# Mutants of a minibinder against a Cytobacillus phosphatase

The site on 3-deoxy-D-manno-octulosonate 8-phosphate phosphatase from Cytobacillus posed a problem of mixed chemistry. Its helices and loops placed nonpolar side chains close to acidic ones, so a binder had to cover the former without stripping the latter of water or polar partners. All structures and outcomes described here were computed, and none was measured experimentally.

Target sequence: MKNIRLIVLDVDGVLTDGKLLLSSSGEEVKAFHVHDGMGISLAKFVGIEVAIITGRRSAAVEKRAGELNINYVQQGVKDKVSALLQLAGEVDIDVNQMCYIGDDLNDIEAMNMVGLAACPANAIEEVKQEAEIVAERMGGNGAVREIIESILRQSFDYTALVKDFLIQQAVRQ

Starting binder, 70 residues: STPLQEEERRLRIKVRIAQAEVQYRERKVARDRRARDYESGAENEEELRKARAWLVSAQAALAAFLRRVA

This is the structural model for those sequences.
Amino acid sequence: MKNIRLIVLDVDGVLTDGKLLLSSSGEEVKAFHVHDGMGISLAKFVGIEVAIITGRRSAAVEKRAGELNINYVQQGVKDKVSALLQLAGEVDIDVNQMCYIGDDLNDIEAMNMVGLAACPANAIEEVKQEAEIVAERMGGNGAVREIIESILRQSFDYTALVKDFLIQQAVRQ
Amino acid sequence: STPLQEEERRLRIKVRIAQAEVQYRERKVARDRRARDYESGAENEEELRKARAWLVSAQAALAAFLRRVA
């Protein structure tokens, strides 16, 4: 397993369940899972950067990223490989130290470039065949948290990490 | 790691990223030519030219650094 320094997240079908909730006025609503949010906070606590690359544009994504202090967000992306490589150059992190979590056909080429490819349980078969980690949980239902925990357990004493994280949160309150 | 070791590491990463971009763009151009897709082909050929220029620049920066610290 590579030493992962950056986790790149798709949104629809990864941070969400893949359903699009569209109103007649064109408003789009997204449902995010709070366990994923805590997972992202744990990753950032140990110095793993987190980024979003999504093909759609959504104010909901921008709001959620702000809440989680995700500083690298690319929306409206037509070419996920190009976005991934631009991000790698921006943060000075080799693709072999990156994890990419995707669920659909347009994620496959990006998944094949990174050191660790992962997907939720709802990913299409073609994506699962390319993933090194296939979560048991679904997108929008804890899959990202599960994958992050798998990464953290391989690189750290997870129990000690969580203890230190909770102490830091108590001090900051 | 020292500041010089970190600078060398960053320069080498940029070369590897530029190499990956060139390889990706070469595959896309090859796909366009096999499919005879001349509209996508023109766009991807332009991106390939940019990627190759970026690679040359990254390689030159690494070479210049290595000469400075030799």
């Amino acid at each position: 397993m590579k030493n992962i320094r950056l986790i790149v997240l798709d949104v629809d079908g990864v941070l969400t369940d893949g359903k699009l909730l569209l109103s007649s006025s064109g408003e789009e609503v997204k449902a995010f899972h709070v366990h994923d949010g805590m997972g992202i906070s744990l990753a950032k606590f140990v110095g793993i950067e987190v980024a979003i690359i999504t093909g759609r544009r959504s104010a909901a994504v921008e709001k959620r990223a702000g809440e989680l202090n995700i500083n690298y967000v690319q929306q409206g992306v037509k070419d996920k490989v190009s976005a991934l490589l631009q991000l790698a150059g921006e943060v000075d992190i080799d693709v072999n130290q990156m994890c990419y979590i995707g669920d659909d056909l347009n994620d496959i080429e990006a998944m094949n470039m990174v050191g660790l490819a992962a997907c939720p349980a709802n990913a299409i078969e073609e994506v699962k065949q390319e993933a090194e980690i296939v979560a048991e949980r679904m997108g929008g239902n804890g899959a990202v948290r599960e994958i992050i925990e798998s990464i953290l357990r391989q690189s750290f004493d997870y129990t000690a990490l969580v203890k230190d994280f909770l102490i830091q949160q108590a001090v900051r309150q | 790691s020292t500041p010089l070791q970190e600078e060398e590491r960053r320069l080498r990463i940029k070369v590897r990223i530029a190499q990956a971009e060139v390889q990706y763009r070469e595959r896309k151009v090859a796909r366009d030519r096999r499919a005879r897709d001349y509209e996508s082909g023109a766009e991807n050929e332009e991106e390939l030219r940019k990627a190759r220029a970026w690679l040359v620049s990254a390689q030159a920066a690494l070479a210049a650094f290595l000469r400075r610290v030799a």

The binder's first helix lay across the site. Its R10, I13, K14 and R16 met the target loop carrying D92 and D94, while its I17, A20 and E21 surrounded target L85. Farther along, binder Y24 and R25 engaged target D79, and binder R31 paired with target E109. Each mutant was made from, and compared with, the best design so far, called the template.

## R10N

R10N shortened a first-helix arginine that rested against target D92. The binder's predicted grip was thereby loosened, and the template was kept. The mutant could not be placed reliably on the target, leaving its contacts unknown. Asparagine probably lacked the reach or positive charge that suited this acidic loop.

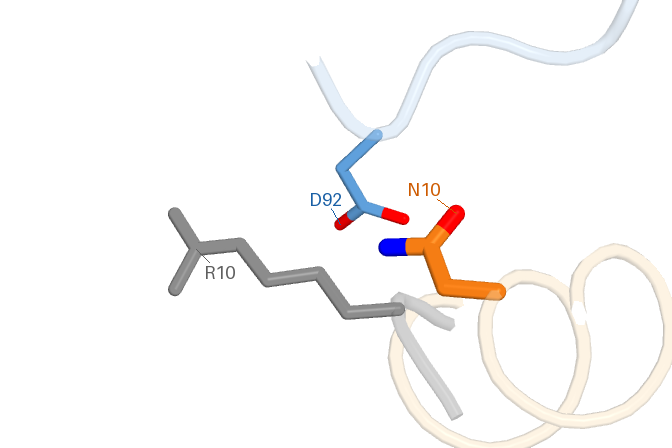
Binder mutation R10N beside target D92, with the old side chain in gray, the new one in orange and the target residue in blue. Only one of the repeated predictions is pictured each time, with dashes for its possible hydrogen bonds; only those that persist from model to model count as bonds in the text.

## R9E

It was through R9E that the binder was next modified, at a first-helix arginine that only grazed target D92. Predicted affinity fell, and the mutation was dropped. No dependable binding arrangement emerged, but a carboxylate so near the target's acidic loop may have been repelled.

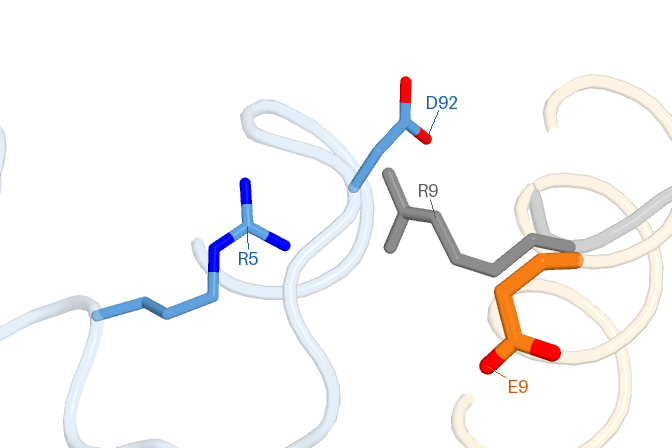
Binder mutation R9E, superimposed on the template's pose, with target R5 and D92.

## R10K and A20L

In the first helix, R10K replaced the arginine lying against target D92, and A20L enlarged an alanine touching target L85. The pair made the binder bind far better in the prediction, and this mutant became the template.

Binder K10 still lay against D92, while L20 reached target V95 as well as L85. Leucine plausibly buried nonpolar surface that a methyl group had left open, although this mutant alone could not divide the credit.

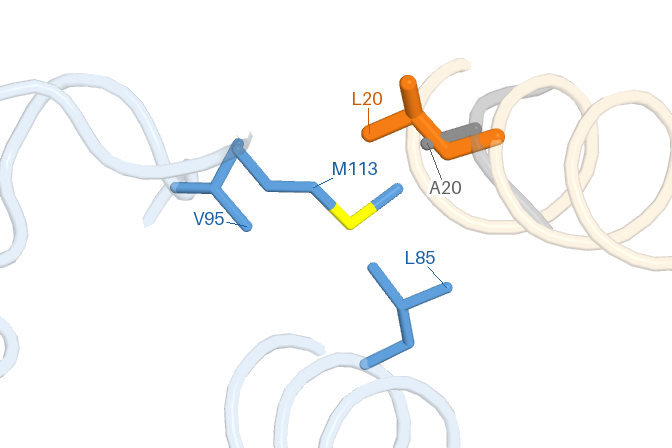
Binder mutation A20L with target L85, V95 and M113.

## R16A

R16A removed a first-helix side chain that formed a salt bridge with target D94. Relative to the template, the mutant was predicted to be a roughly equivalent binder, and R16 stayed. Alanine made no lasting contact with the target. The bridge probably contributed little, as is common for ion pairs that compete with water.

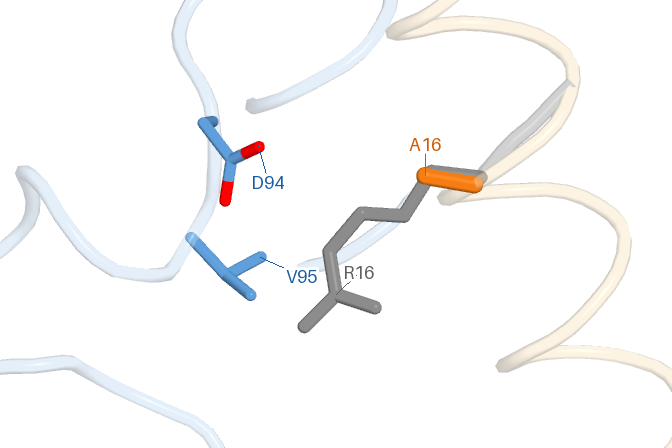
Binder mutation R16A with target D94 and V95.

## E21L

The first helix was altered by E21L, where glutamate had pressed against target L85. The modelled grip tightened, and the mutation was carried forward. Leucine contacted target S82 and L85, and binder K28 gained a salt bridge to target D79. A nonpolar side chain likely suited L85 better, and removing a negative charge near an acidic surface may also have helped.

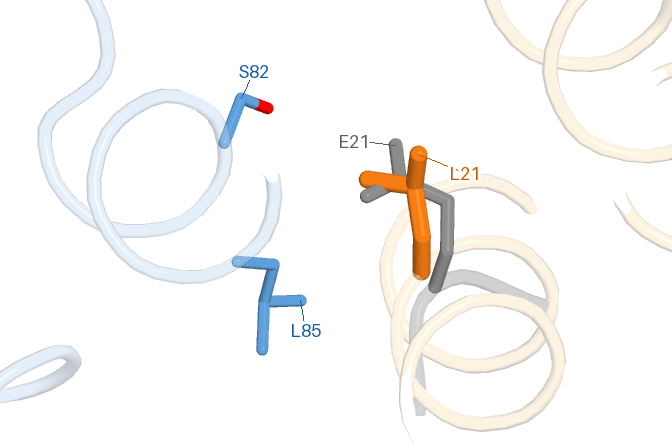
Binder mutation E21L with target S82 and L85.

## L21F

L21F put an aromatic ring in place of the leucine covering target S82 and L85. Computed affinity held about steady, so the template kept leucine. Phenylalanine preserved those contacts and extended to target Q86. The position apparently had room for a larger hydrophobic group but gained little from it.

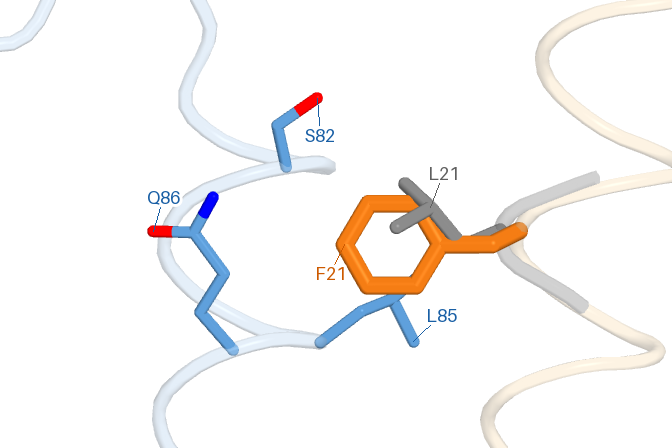
Binder mutation L21F with target S82, L85 and Q86.

## R9Y and L20M

R9Y replaced an arginine that, in this template, hydrogen-bonded to the backbone of target D92 while sitting near the like charge of target R5. L20M replaced a leucine now touching target L85 and M113. The mutant was predicted to bind much as before, and neither mutation was adopted.

Tyrosine only brushed target Q97, methionine lay against target L85 and V95, and binder R25 lost its salt bridge to target D79. Methionine seemed a workable substitute for leucine, though opposing effects could have cancelled.

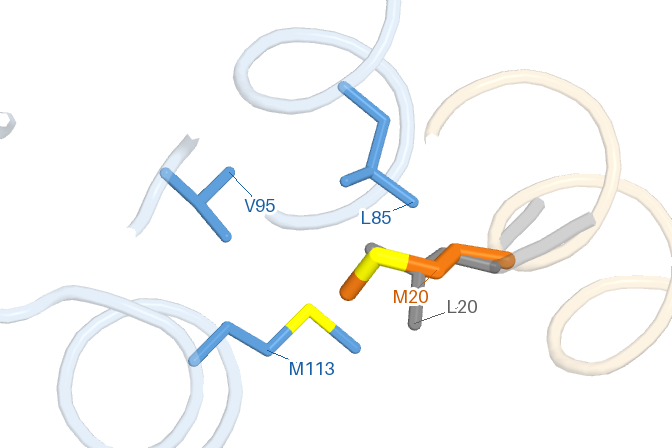
Binder mutation L20M with target L85, V95 and M113.

## I17F and Y24K

I17F enlarged a first-helix residue seated on target L85 and A88. On the same helix, Y24K removed a tyrosine that hydrogen-bonded to target D79 and lay against D79 and V81. Relative to the template, the mutant was a far poorer binder in the prediction and was set aside.

Its placement on the target was too uncertain to interpret. Phenylalanine may have crowded the target helix, or lysine may have failed to replace the tyrosine's ring and hydroxyl; the effects could not be separated.

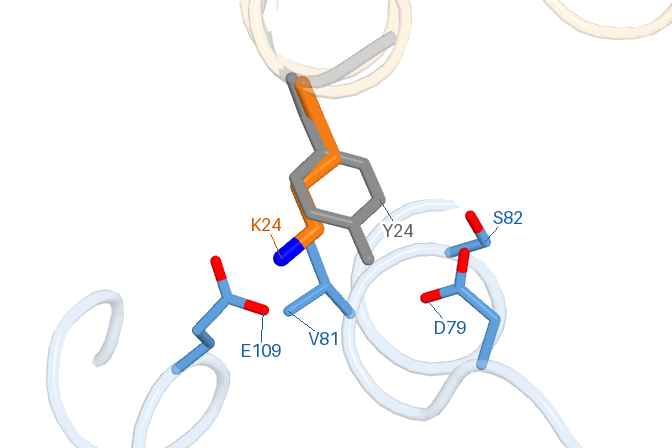
Binder mutation Y24K, superimposed on the template's pose, with target D79, V81, S82 and E109.

## R9W and Y24L

The binder was altered by R9W, at the arginine bonded to the backbone of target D92, and Y24L, at the tyrosine on target D79 and V81. Its predicted grip loosened greatly, and the template stood.

Again there was no trustworthy model of the complex. Both mutants lacking Y24 had fared very badly, whereas an aromatic residue at binder position 9 had been tolerated. That pointed toward the loss of Y24, although it was never mutated alone.

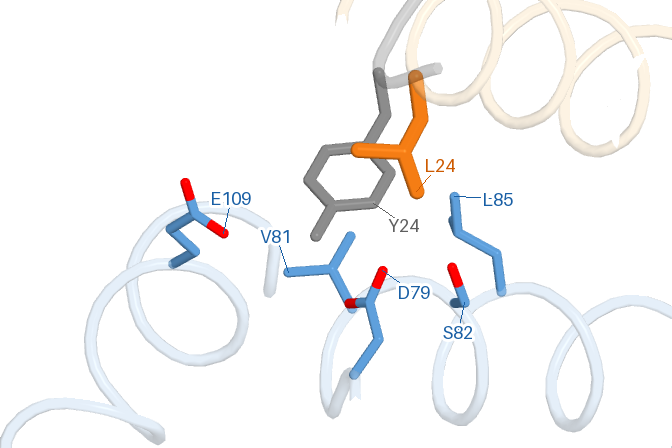
Binder mutation Y24L with target D79, V81, S82, L85 and E109.

## K10R

K10R restored the original arginine where lysine lay against target D92. Expected affinity held roughly steady, and K10 remained. Arginine made the same contact, while binder R9 lost its hydrogen bond to the D92 backbone. Either long, basic residue seemed to serve, suggesting that A20L had supplied most of the earlier joint gain.

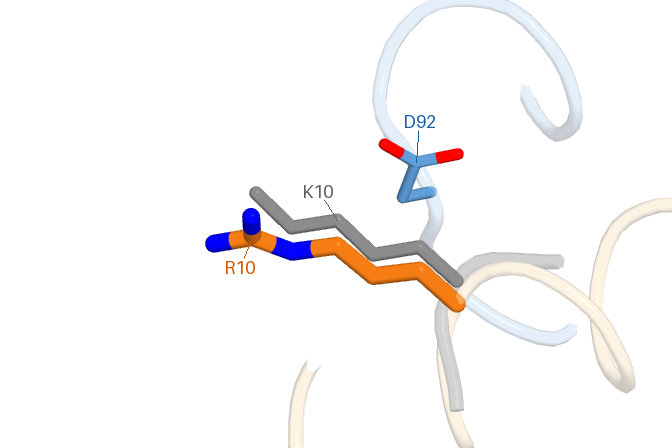
Binder mutation K10R with target D92.

## W54M

On the second helix, W54M replaced a tryptophan in only glancing contact with target L85. The mutation made the binder bind better in the model and entered the template.

Methionine itself had no persistent target contact. Elsewhere, binder Y24 gained contact with target M113, and binder K28 lost its bridge to target D79. Removing the bulky ring may have let the first helix settle differently, but the contacts gave no clear explanation.

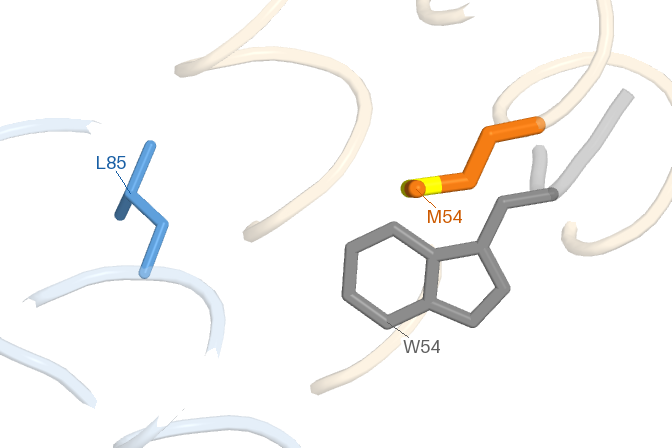
Binder mutation W54M with target L85.

## R25F

R25F replaced a first-helix arginine that formed a salt bridge with target D79 and a hydrogen bond with target S82. Against the template, the mutant was computed to be a comparable binder, and it was not taken forward. Phenylalanine merely skimmed those residues, but binder K28 regained its bridge to D79, perhaps compensating for the lost arginine.

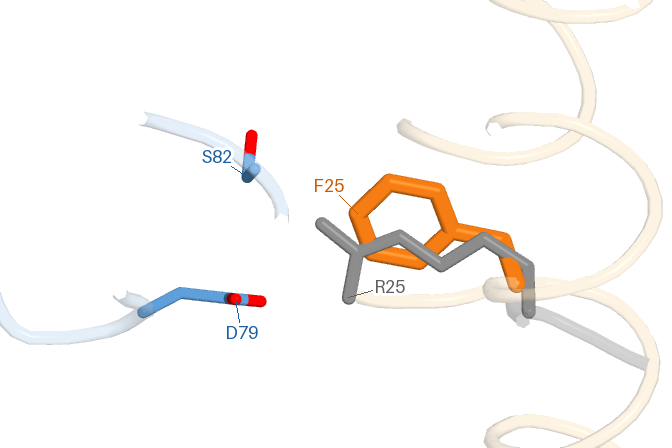
Binder mutation R25F with target D79 and S82.

## I17S, G41L and M54W

I17S shrank the isoleucine resting on target L85 and A88, while G41L and M54W changed second-helix residues that had no stable target contact. The predicted grip was thereby tightened, and all three mutations passed into the template.

Serine lightly touched target L85, A88 and G89, L41 stayed off the interface, and the restored tryptophan lay against target Q86. Binder L21 regained contact with target S82, and binder R31 lost its bridge to target E109. A smaller residue at position 17 may have allowed W54 to seat usefully, which would explain why tryptophan had been unfavorable alongside I17. No mutant isolated that effect.

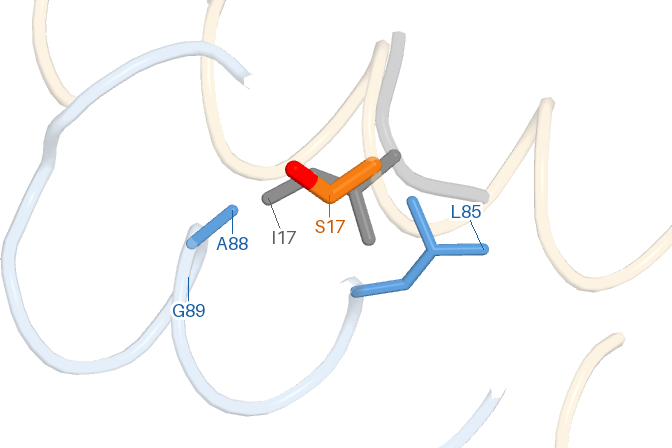
Binder mutation I17S with target L85, A88 and G89.

## L21H

It was through L21H that the leucine on target S82 and L85 was next changed. Predicted affinity fell, and leucine was retained.

Histidine kept both contacts and hydrogen-bonded to S82, and binder E43 gained a salt bridge to target K78, but binder W54 left target Q86. The added polar interactions apparently did not repay that loss or the cost of burying a polar ring. Like glutamate, histidine seemed less suited to this position than leucine.

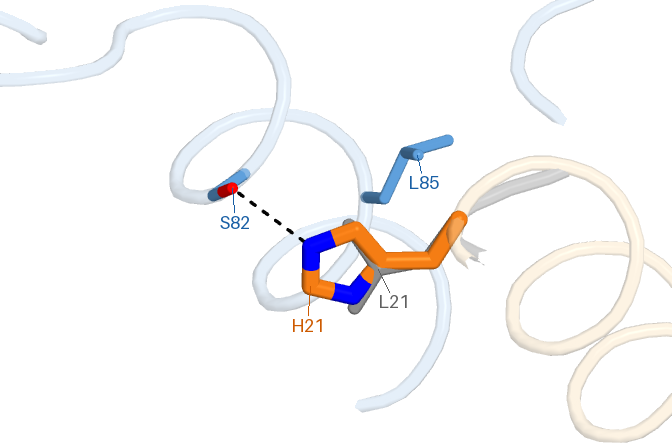
Binder mutation L21H with target S82 and L85.

## W54F

W54F put a smaller aromatic group in place of the tryptophan lying against target Q86. The mutant was predicted to bind far worse, and W54 stayed. Phenylalanine held no contact with the target, and binder K28 lost a salt bridge to target E109. With S17 and L41 present, the larger indole was probably needed to reach Q86. Given the earlier gain from W54M, its value appeared to depend on the surrounding sequence.

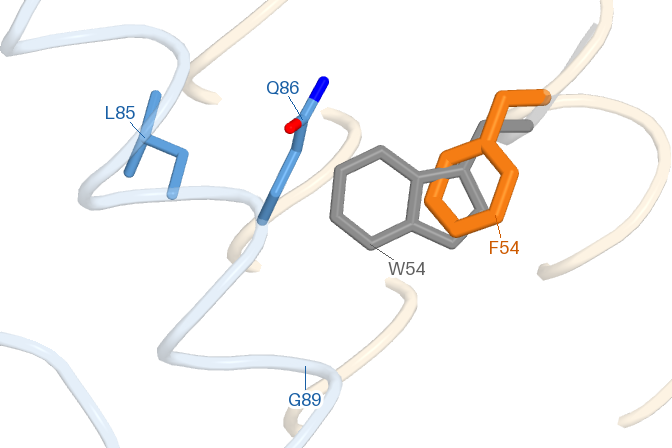
Binder mutation W54F with target L85, Q86 and G89.

## R9V, R16L and L21M

R9V and R16L removed the arginines bonded to the target's D92 backbone and D94 side chain, respectively, and L21M replaced the leucine on target S82 and L85. Relative to the template, these made a poorer predicted binder, and none was kept.

Valine lost touch with the target, L16 only grazed D94, and methionine preserved the contacts of L21. Binder I13 also came away from D94, and binder W54 from target Q86. Each arginine had been replaced before without clear cost, so losing both may have weakened the hold on the loop, though methionine could also have disturbed W54.

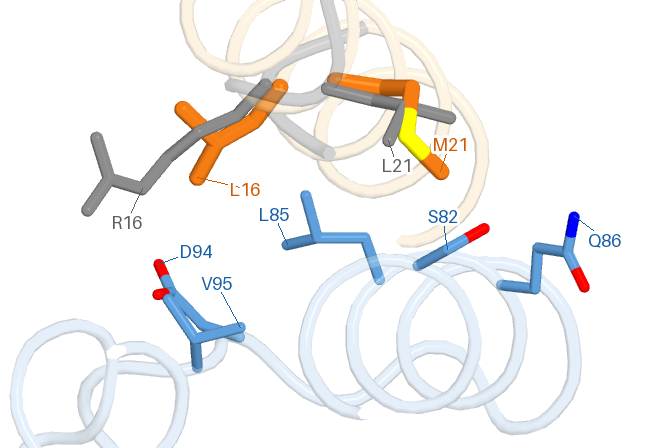
Binder mutations L21M and R16L with target S82, L85, Q86, D94 and V95.

## R10K, I17S, A20L, E21L and G41L together

The best design overall was the mutant made by I17S, G41L and M54W. It differed from the start by R10K, I17S, A20L, E21L and G41L, with position 54 back at tryptophan. It was predicted to bind far better than the starting binder, and its interface was modelled with confidence.

Final sequence: STPLQEEERKLRIKVRSAQLLVQYRERKVARDRRARDYESLAENEEELRKARAWLVSAQAALAAFLRRVA

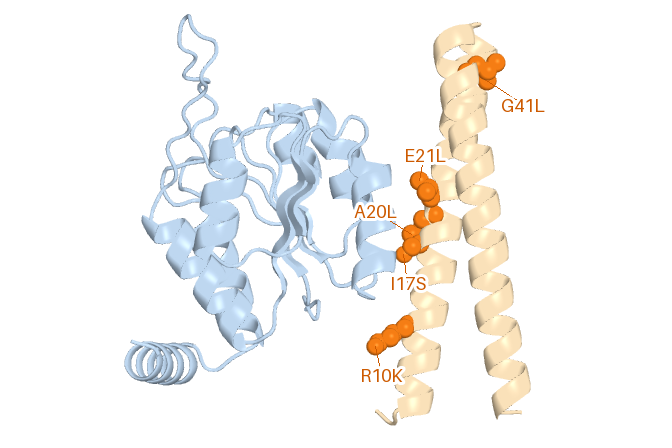
The whole final complex, with the target in pale blue, the binder in pale orange and the side chains that differed from the start as orange spheres.

The predictions favored a binder that covered target L85 with sizeable nonpolar side chains at positions 20 and 21. Leucine served at both, with methionine apparently tolerated at 20 and phenylalanine at 21. They also favored keeping binder Y24 against target D79, V81 and M113, and binder W54 against target Q86 when S17 and L41 accompanied it.

Around that center, the preferred design met the target's acidic loop with R9, K10, I13, K14 and R16, and paired its R25 and K28 with target D79 and E109. Binder position 10 did best with a long, basic side chain, while the salt bridges from R16 and R25 were individually dispensable. The predictions argued against an acid at binder position 9, asparagine at 10, glutamate or histidine at 21, and phenylalanine at 54 in the final background. Less certainly, because the mutations came in combinations, they also argued against a bulky ring at 17, replacing Y24, and removing R9 and R16 together.